# A nanobody against a calcineurin-like phosphoesterase domain

The surface covered by this nanobody ran from the end of a target helix, through the following loop, and across the edges of neighboring strands. It offered charged side chains, exposed backbone and a few nonpolar groups. The target was a calcineurin-like phosphoesterase domain-containing protein from a Chloroflexota bacterium.

Target sequence: MHKTLVVGDIHGCYAEFQDLLDRAALGAGDRIVAVGDIVDRGPESPRVLEFFRERPNAATIMGNHERKHVRAFRGAIPPAPSQVIARAQIGDIDYPGAVEWMAGLPRALDLPDALIVHGFWEPGVALEDQRDVVLIGTMTGETYIEDNYPRPWWANYDGDKPLIVGHHNYTKTDAPLIYADRVYGIDTGCVYGGALTGLILPDFRIVSVPSRGDHWAALKAQSIRSGLIDPE

Starting nanobody: QVQLQESGGGLVQAGGSLRLSCAASAAIFSTTGVGWYRQAPGKERAAAAAAGPGGSPYAADSVKGRFTISRDNAKNTVYLQMNSLKPEDTAVYYCAASVVNGDFFIYWGQGTQVTVSS

Predicted starting complex, target first:
């Protein structure tokens, strides 16, 4: 049986992503799946993007950061500082193609062993009827779930497979959220100095590597000094 | 199911060139990621070159500038052009295609042997 490594929010942390791949010891028939948010805040968004765009054994779903690039490029919102920086890293020649690729990303992956979604889940709603803002985890989607359902939201999950999500570091530690055998929150804050966490299917074995530092703090400070983005 | 068949392998002298082909039994390459993997003697199978649908090609550092992947969607065929071949390029070369359609599948060919003599 082939394995699948599901990876938490990479956010341009290419070095840690390579460390995690080394730790997972995957073979050629194995798959790599990211939970979205593969770009922004980290030092090497273009290299992470290239990895997922180019390799047949790698796929990602859309996270809220990929959605923000699409919306900003199409004029629906102004870009946030993290999008301005990632656009500069990718470069003006390559950026339109990168955005088009991000626009085509699926909102979920329904694998045999697990359902993969970036943000949240609305109970009582079939996958095909879930709201995009809920699945992707926008501020609107998060507010909707919190206003209409008991907290914590993952306790309400009613699907027939385990759910794997990213988006938030729910434990506020380097350890993933594990709610019974039902919900796995595998964002462990890599870009902020935490850890990069993966989950190896079908066994649901946790693998992780430490972050190499608070990448976002460093990159933001550098980008302010260079004049690429404004101070707060 | 979809079948992938590699061809074009063989024996070639160091510094030479070779072109591998990967034919699909169905029209899948216009919407899939495609790649060439290789397994050298005593090593794990590893990616050599790949391209996603509409994306820029990828090549491993060891073959960058020497290997080029291309597609002919009308013939359901993907090619690997290998130039400036070295003995360390000796391996079985495998074609792969991935499909993401609510689920995630990878199709593999049976492999073709490339041997580069010094």
């Amino acid at each position: 049986m082939h394995k699948t490594l599901v990876v938490g929010d990479i956010h341009g942390c290419y070095a840690e992503f390579q460390d995690l791949l080394d730790r997972a010891a995957l073979g050629a028939g194995d798959r790599i799946v990211a939970v979205g948010d593969i770009v922004d805040r980290g030092p090497e968004s273009p290299r992470v993007l290239e990895f997922f765009r180019e390799r047949p054994n790698a796929a990602t779903i859309m996270g809220n950061h990929e959605r923000k690039h699409v919306r900003a490029f199409r004029g629906a919102i102004p870009p946030a500082p993290s999008q301005v920086i990632a656009r500069a890293q990718i470069g003006d020649i390559d950026y339109p193609g990168a955005v088009e690729w991000m626009a085509g990303l699926p909102r979920a992956l329904d694998l045999p062993d697990a359902l993969i979604v970036h943000g949240f889940w609305e109970p009582g709603v079939a996958l095909e009827d879930q709201r995009d803002v809920v699945l992707i985890g926008t501020m609107t989607g998060e507010t909707y779930i919190e206003d209409n359902y008991p907290r914590p939201w993952w306790a309400n999950y009613d699907g027939d497979k385990p759910l794997i999500v990213g988006h938030h570091n729910y434990t506020k530690t380097d350890a993933p959220l594990i709610y019974a055998d039902r919900v796995y929150g595998i964002d462990t804050g890599c870009v902020y100095g935490g850890a990069l966490t993966g989950l190896i299917l079908p066994d649901f074995r946790i693998v992780s590597v430490p972050s190499r530092g608070d990448h976002w703090a460093a990159l933001k400070a550098q980008s302010i000094r260079s004049g690429l983005i404004d101070p707060e | 199911q979809v079948q992938l068949q590699e061809s074009g392998g063989g024996l070639v002298q160091a510094g030479g060139s070779l072109r591998l082909s990967c034919a699909a039994s169905a029209a899948i390459f216009s919407t899939t990621g495609v790649g060439w993997y290789r397994q050298a003697p005593g090593k794990e199978r590893a990616a050599a070159a790949a391209a996603g649908p509409g994306g820029s090609p990828y090549a491993a550092d060891s073959v960058k500038g020497r290997f080029t992947i291309s597609r002919d969607n009308a013939k359901n065929t993907v090619y690997l052009q290998m130039n400036s071949l070295k003995p360390e390029d000796t391996a079985v070369y495998y074609c792969a295609a991935s499909v993401v359609n609510g689920d995630f599948f990878i199709y593999w060919g049976q492999g073709t042997q490339v041997t580069v003599s010094s």

All structures and outcomes here were computed by prediction, and none was measured in an assay. Residues are numbered sequentially along each chain, without an antibody numbering scheme. Each step changed the binder and was compared with the reference, the best design up to that point.

## CDR3 on the strands, CDR2 at the helix end

The first step combined S98D and G102L in CDR3. Binder S98 had packed against target P56 and hydrogen-bonded to its backbone, while G102 had made a backbone-to-backbone hydrogen bond with target D110. Should the binder carry both changes, the prediction ran, its affinity would fall sharply. No reliable pose emerged, and the pair was dropped. Aspartate may have been a poor partner for a backbone carbonyl, or leucine may have distorted the loop.

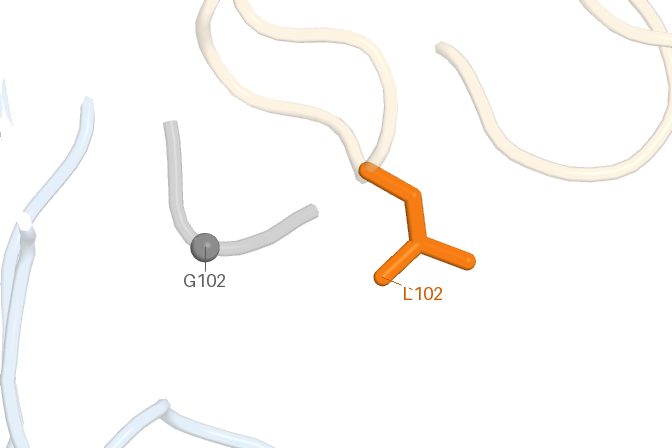
G102L laid onto the reference pose, with the old side chain gray and the new one orange; target residues, blue in these close-ups, are too distant to be drawn here. Here and below, any dashes link polar atoms that lie close in one sampled model; the text counts only contacts that most of the models share.

The second step made G54T and Y58W in CDR2. Binder G54 had only grazed target R53, whereas Y58 had packed against target R55 and hydrogen-bonded to it. Modeling suggested that the binder retained about the same affinity, so the reference stood. Threonine still only grazed R53, and tryptophan kept the packing without the hydrogen bond. An aromatic face against the arginine was perhaps sufficient.

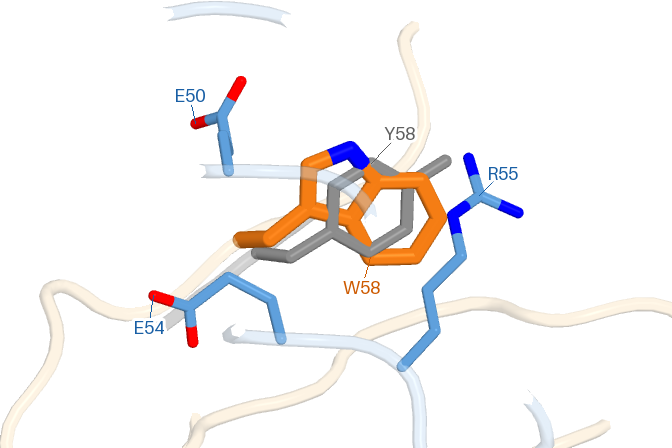
Y58W with target E50, E54 and R55.

The third step, G55E, replaced a CDR2 glycine that had brushed target R53 and E54. Adding it was expected to make binding little different, and it was not kept. The glutamate found no lasting partner, and binder S56 lost its backbone hydrogen bond to target E54, apparently at little net cost.

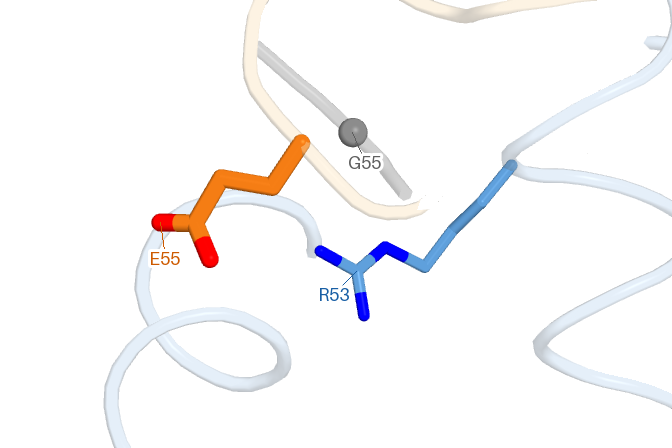
G55E with target R53.

The fourth step paired D103V with F104D. Binder D103 had lain lightly against target R31 and residues 109–112. F104 had packed against target R31, V33, N57, A58 and A59, and its backbone had hydrogen-bonded to R31. With these changes, the binder appeared in the model to bind far less tightly. It had no dependable pose, and both were discarded. Putting a charge in place of the ring probably removed important nonpolar packing, although valine could have contributed to the loss.

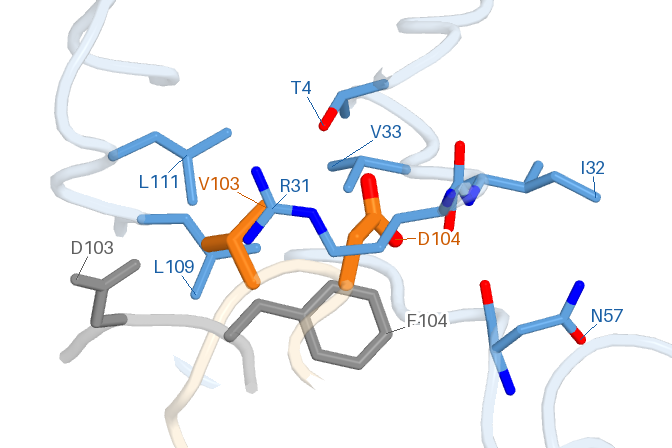
F104D and D103V laid onto the reference pose, with target residues including R31, V33, N57, L109 and L111.

The fifth step tested G102H alone, at the glycine whose backbone bonded to target D110. Were the binder to carry it, its predicted affinity would fall. The pose became uncertain, and glycine stayed. Together with the first step, this suggested that the loop needed glycine's small size or backbone freedom to reach D110.

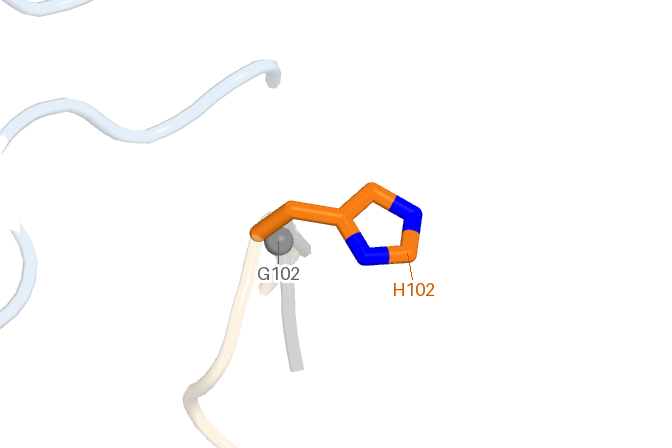
G102H, with no target residue near enough to be drawn.

## Around target E54 and N57

The sixth step combined V34M in CDR1 with P57G in CDR2. Binder V34 had skimmed target E54 and P56, and binder P57 had skimmed E54. Modeling suggested that the binder gained affinity, and this variant became the reference. Methionine made only faint contact with E54, but the backbone of G57 hydrogen-bonded to it. Glycine supplies an amide hydrogen that proline lacks, which offered a plausible explanation, though neither change was tested alone.

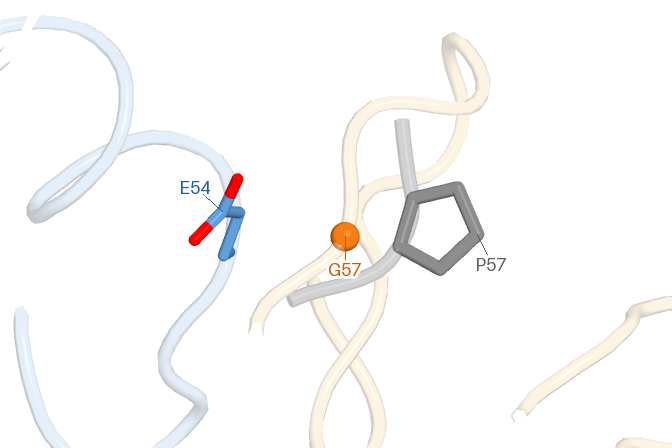
P57G with target E54.

The seventh step was I106L in CDR3, where isoleucine had rested against target R31 and N57. Adding it was predicted to make binding tighter, and it was carried forward. Leucine kept the N57 contact and exchanged R31 for target P56. Its branch lies farther from the backbone, which may have let it fit better against the proline ring.

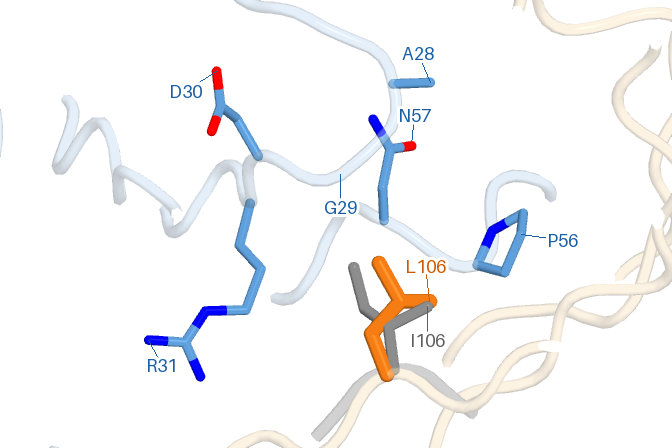
I106L with target residues including R31, P56 and N57.

The eighth step, G52E, altered a CDR2 glycine whose backbone hydrogen-bonded to target E54 in the reference. With glutamate there, the modeled binder appeared to bind much less tightly. No convincing pose remained, and the change was rejected. The side chain probably crowded a close backbone approach while bringing a negative charge toward E54.

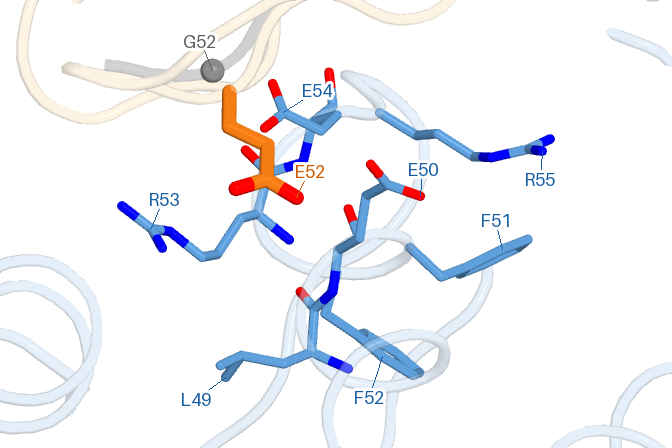
G52E laid onto the reference pose, with target residues 49–55.

The ninth step made Y58E, replacing the binder tyrosine that now packed against target E54 and R55. Should the binder carry this change, its computed affinity would drop steeply. The model could not place it reliably, so tyrosine stayed. Glutamate might have paired with R55, but the loss of the ring and repulsion from E54 seemingly mattered more.

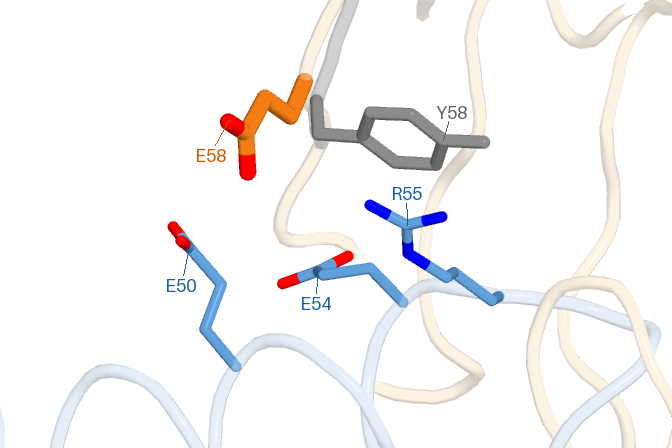
Y58E laid onto the reference pose, with target E50, E54 and R55.

The tenth step tested F104V, at the binder ring that spanned target R31, V33 and N57 through A59. Modeling suggested that the binder lost much of its affinity. It no longer docked with confidence, and phenylalanine was retained. Because valine is also nonpolar, this single change implied that the site needed the ring's size or shape as well.

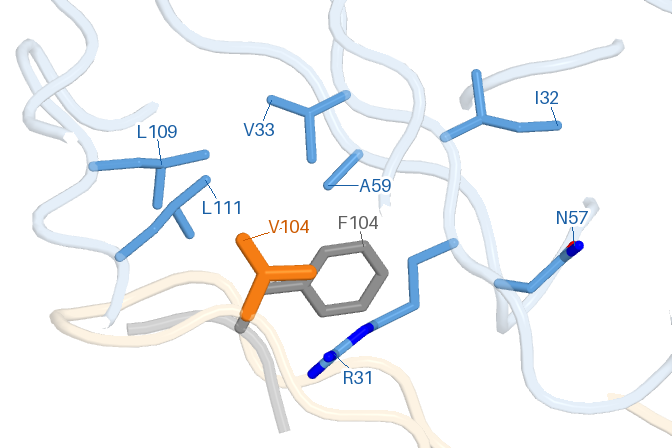
F104V with target residues including R31, V33, N57 and A59.

## CDR1 and the surface from target F52 to A59

The eleventh step was G33M in CDR1, where glycine had made only glancing contact with target residues 53–56. Adding methionine was expected to make binding far weaker, and it was set aside. It nevertheless packed against all four residues, so the contacts alone did not explain the result. It may have covered polar backbone groups without satisfying them.

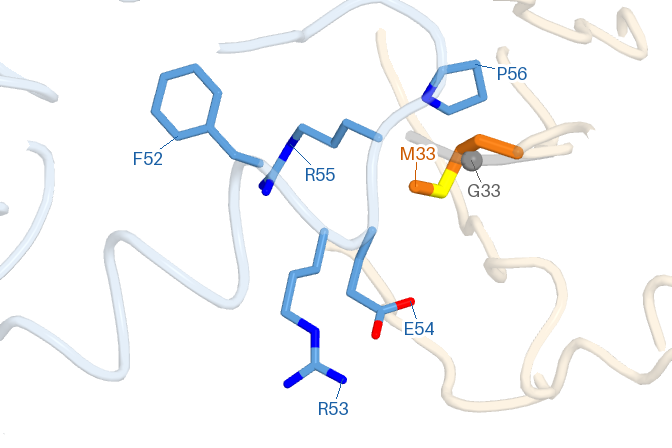
G33M with target F52, R53, E54, R55 and P56.

The twelfth step changed the same glycine with G33N and added V100L in CDR3, where valine had lightly touched target A59, P106 and L109. With this pair, the binder appeared by calculation to bind more tightly, and it became the reference. Binder N33 hydrogen-bonded to the backbone of target F52, R53 and R55 and packed against E54, R55 and P56. Binder L100 settled against target A59, and L106 gained contact with target G29. A small amide plausibly suited the exposed backbone better than methionine had, but the gain could not be divided between the two changes.

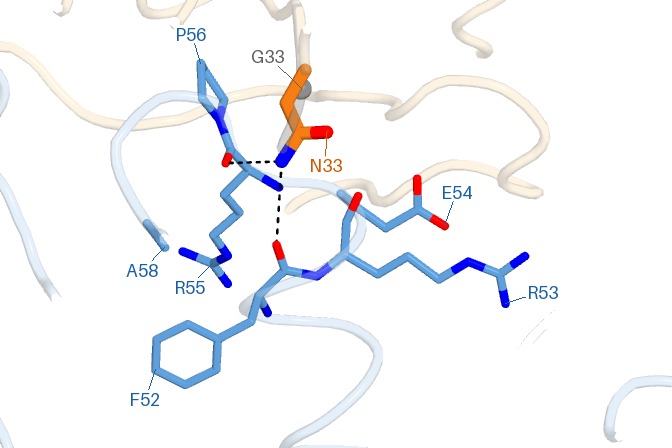
G33N with target residues including F52, R53, E54, R55 and P56.

The thirteenth step combined L100F and F104N. Binder L100 had packed against target A59, beside the broad patch covered by F104. Were the binder to carry both, its predicted affinity would fall greatly. No trustworthy pose was found, and neither was kept. Losing the ring at 104 was the likelier cause, given the valine result, although crowding at 100 remained possible.

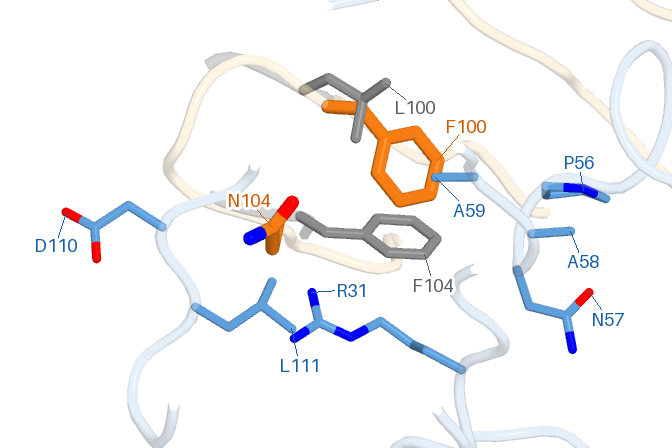
F104N and L100F with target residues including R31, N57, A58 and A59.

The fourteenth step paired T31K in CDR1 with Y58W. Binder T31 had made no persistent target contact, while Y58 had packed against target E54 and R55 and hydrogen-bonded to R55. Modeling suggested a large loss of affinity. The pose was unreliable, and the reference stood. Tryptophan had been tolerated in the second step, which cast suspicion on lysine, but the surrounding loops had since changed and the contacts did not settle the cause.

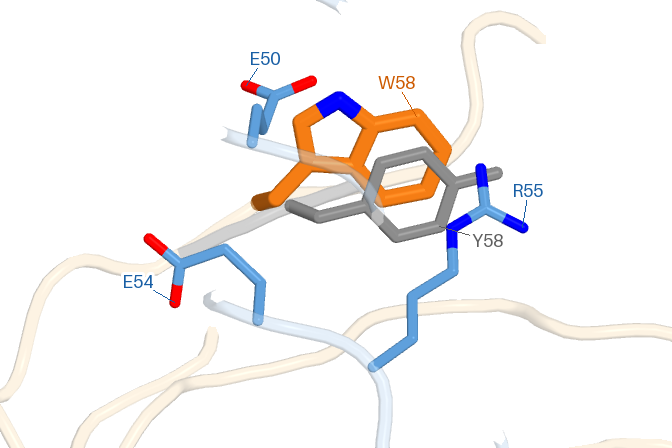
Y58W laid onto the reference pose, with target E50, E54 and R55.

## What the target surface favored

The best design overall came from the twelfth step and carried G33N, V34M, P57G, V100L and I106L. Its interface was modeled with confidence, and it was predicted to bind far more tightly than the starting nanobody.

Final nanobody: QVQLQESGGGLVQAGGSLRLSCAASAAIFSTTNMGWYRQAPGKERAAAAAAGPGGSGYAADSVKGRFTISRDNAKNTVYLQMNSLKPEDTAVYYCAASVLNGDFFLYWGQGTQVTVSS

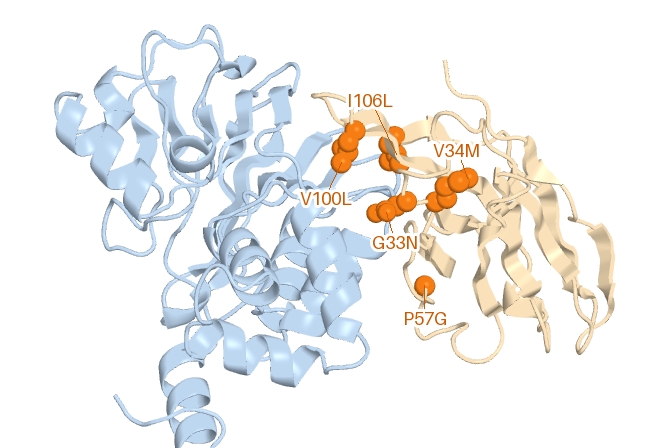
The final complex, with the target pale blue, the binder pale orange and the side chains that differ from the start as orange spheres.

On the strand side, the predictions favored phenylalanine at binder 104, over target R31, V33 and N57 through A59, with leucines at 100 and 106 alongside. They favored glycine at 102 for the backbone bond to target D110. Binder S98 bonded to target P56 and D103 formed a salt bridge with target R31, though neither was tested alone. The unchanged framework residues Y37, R45 and W108 covered target A28.

At the helix end, the predictions favored hydrogen bonding and a close approach. Binder N33 met the exposed target backbone, the backbone of binder A51, G52, S56 and G57 engaged target E54, and an aromatic residue at 58, most safely tyrosine, lay against target R55. They disfavored glutamate at binder 52 or 58, methionine at 33, bulk at 102, and smaller or polar replacements for the ring at 104.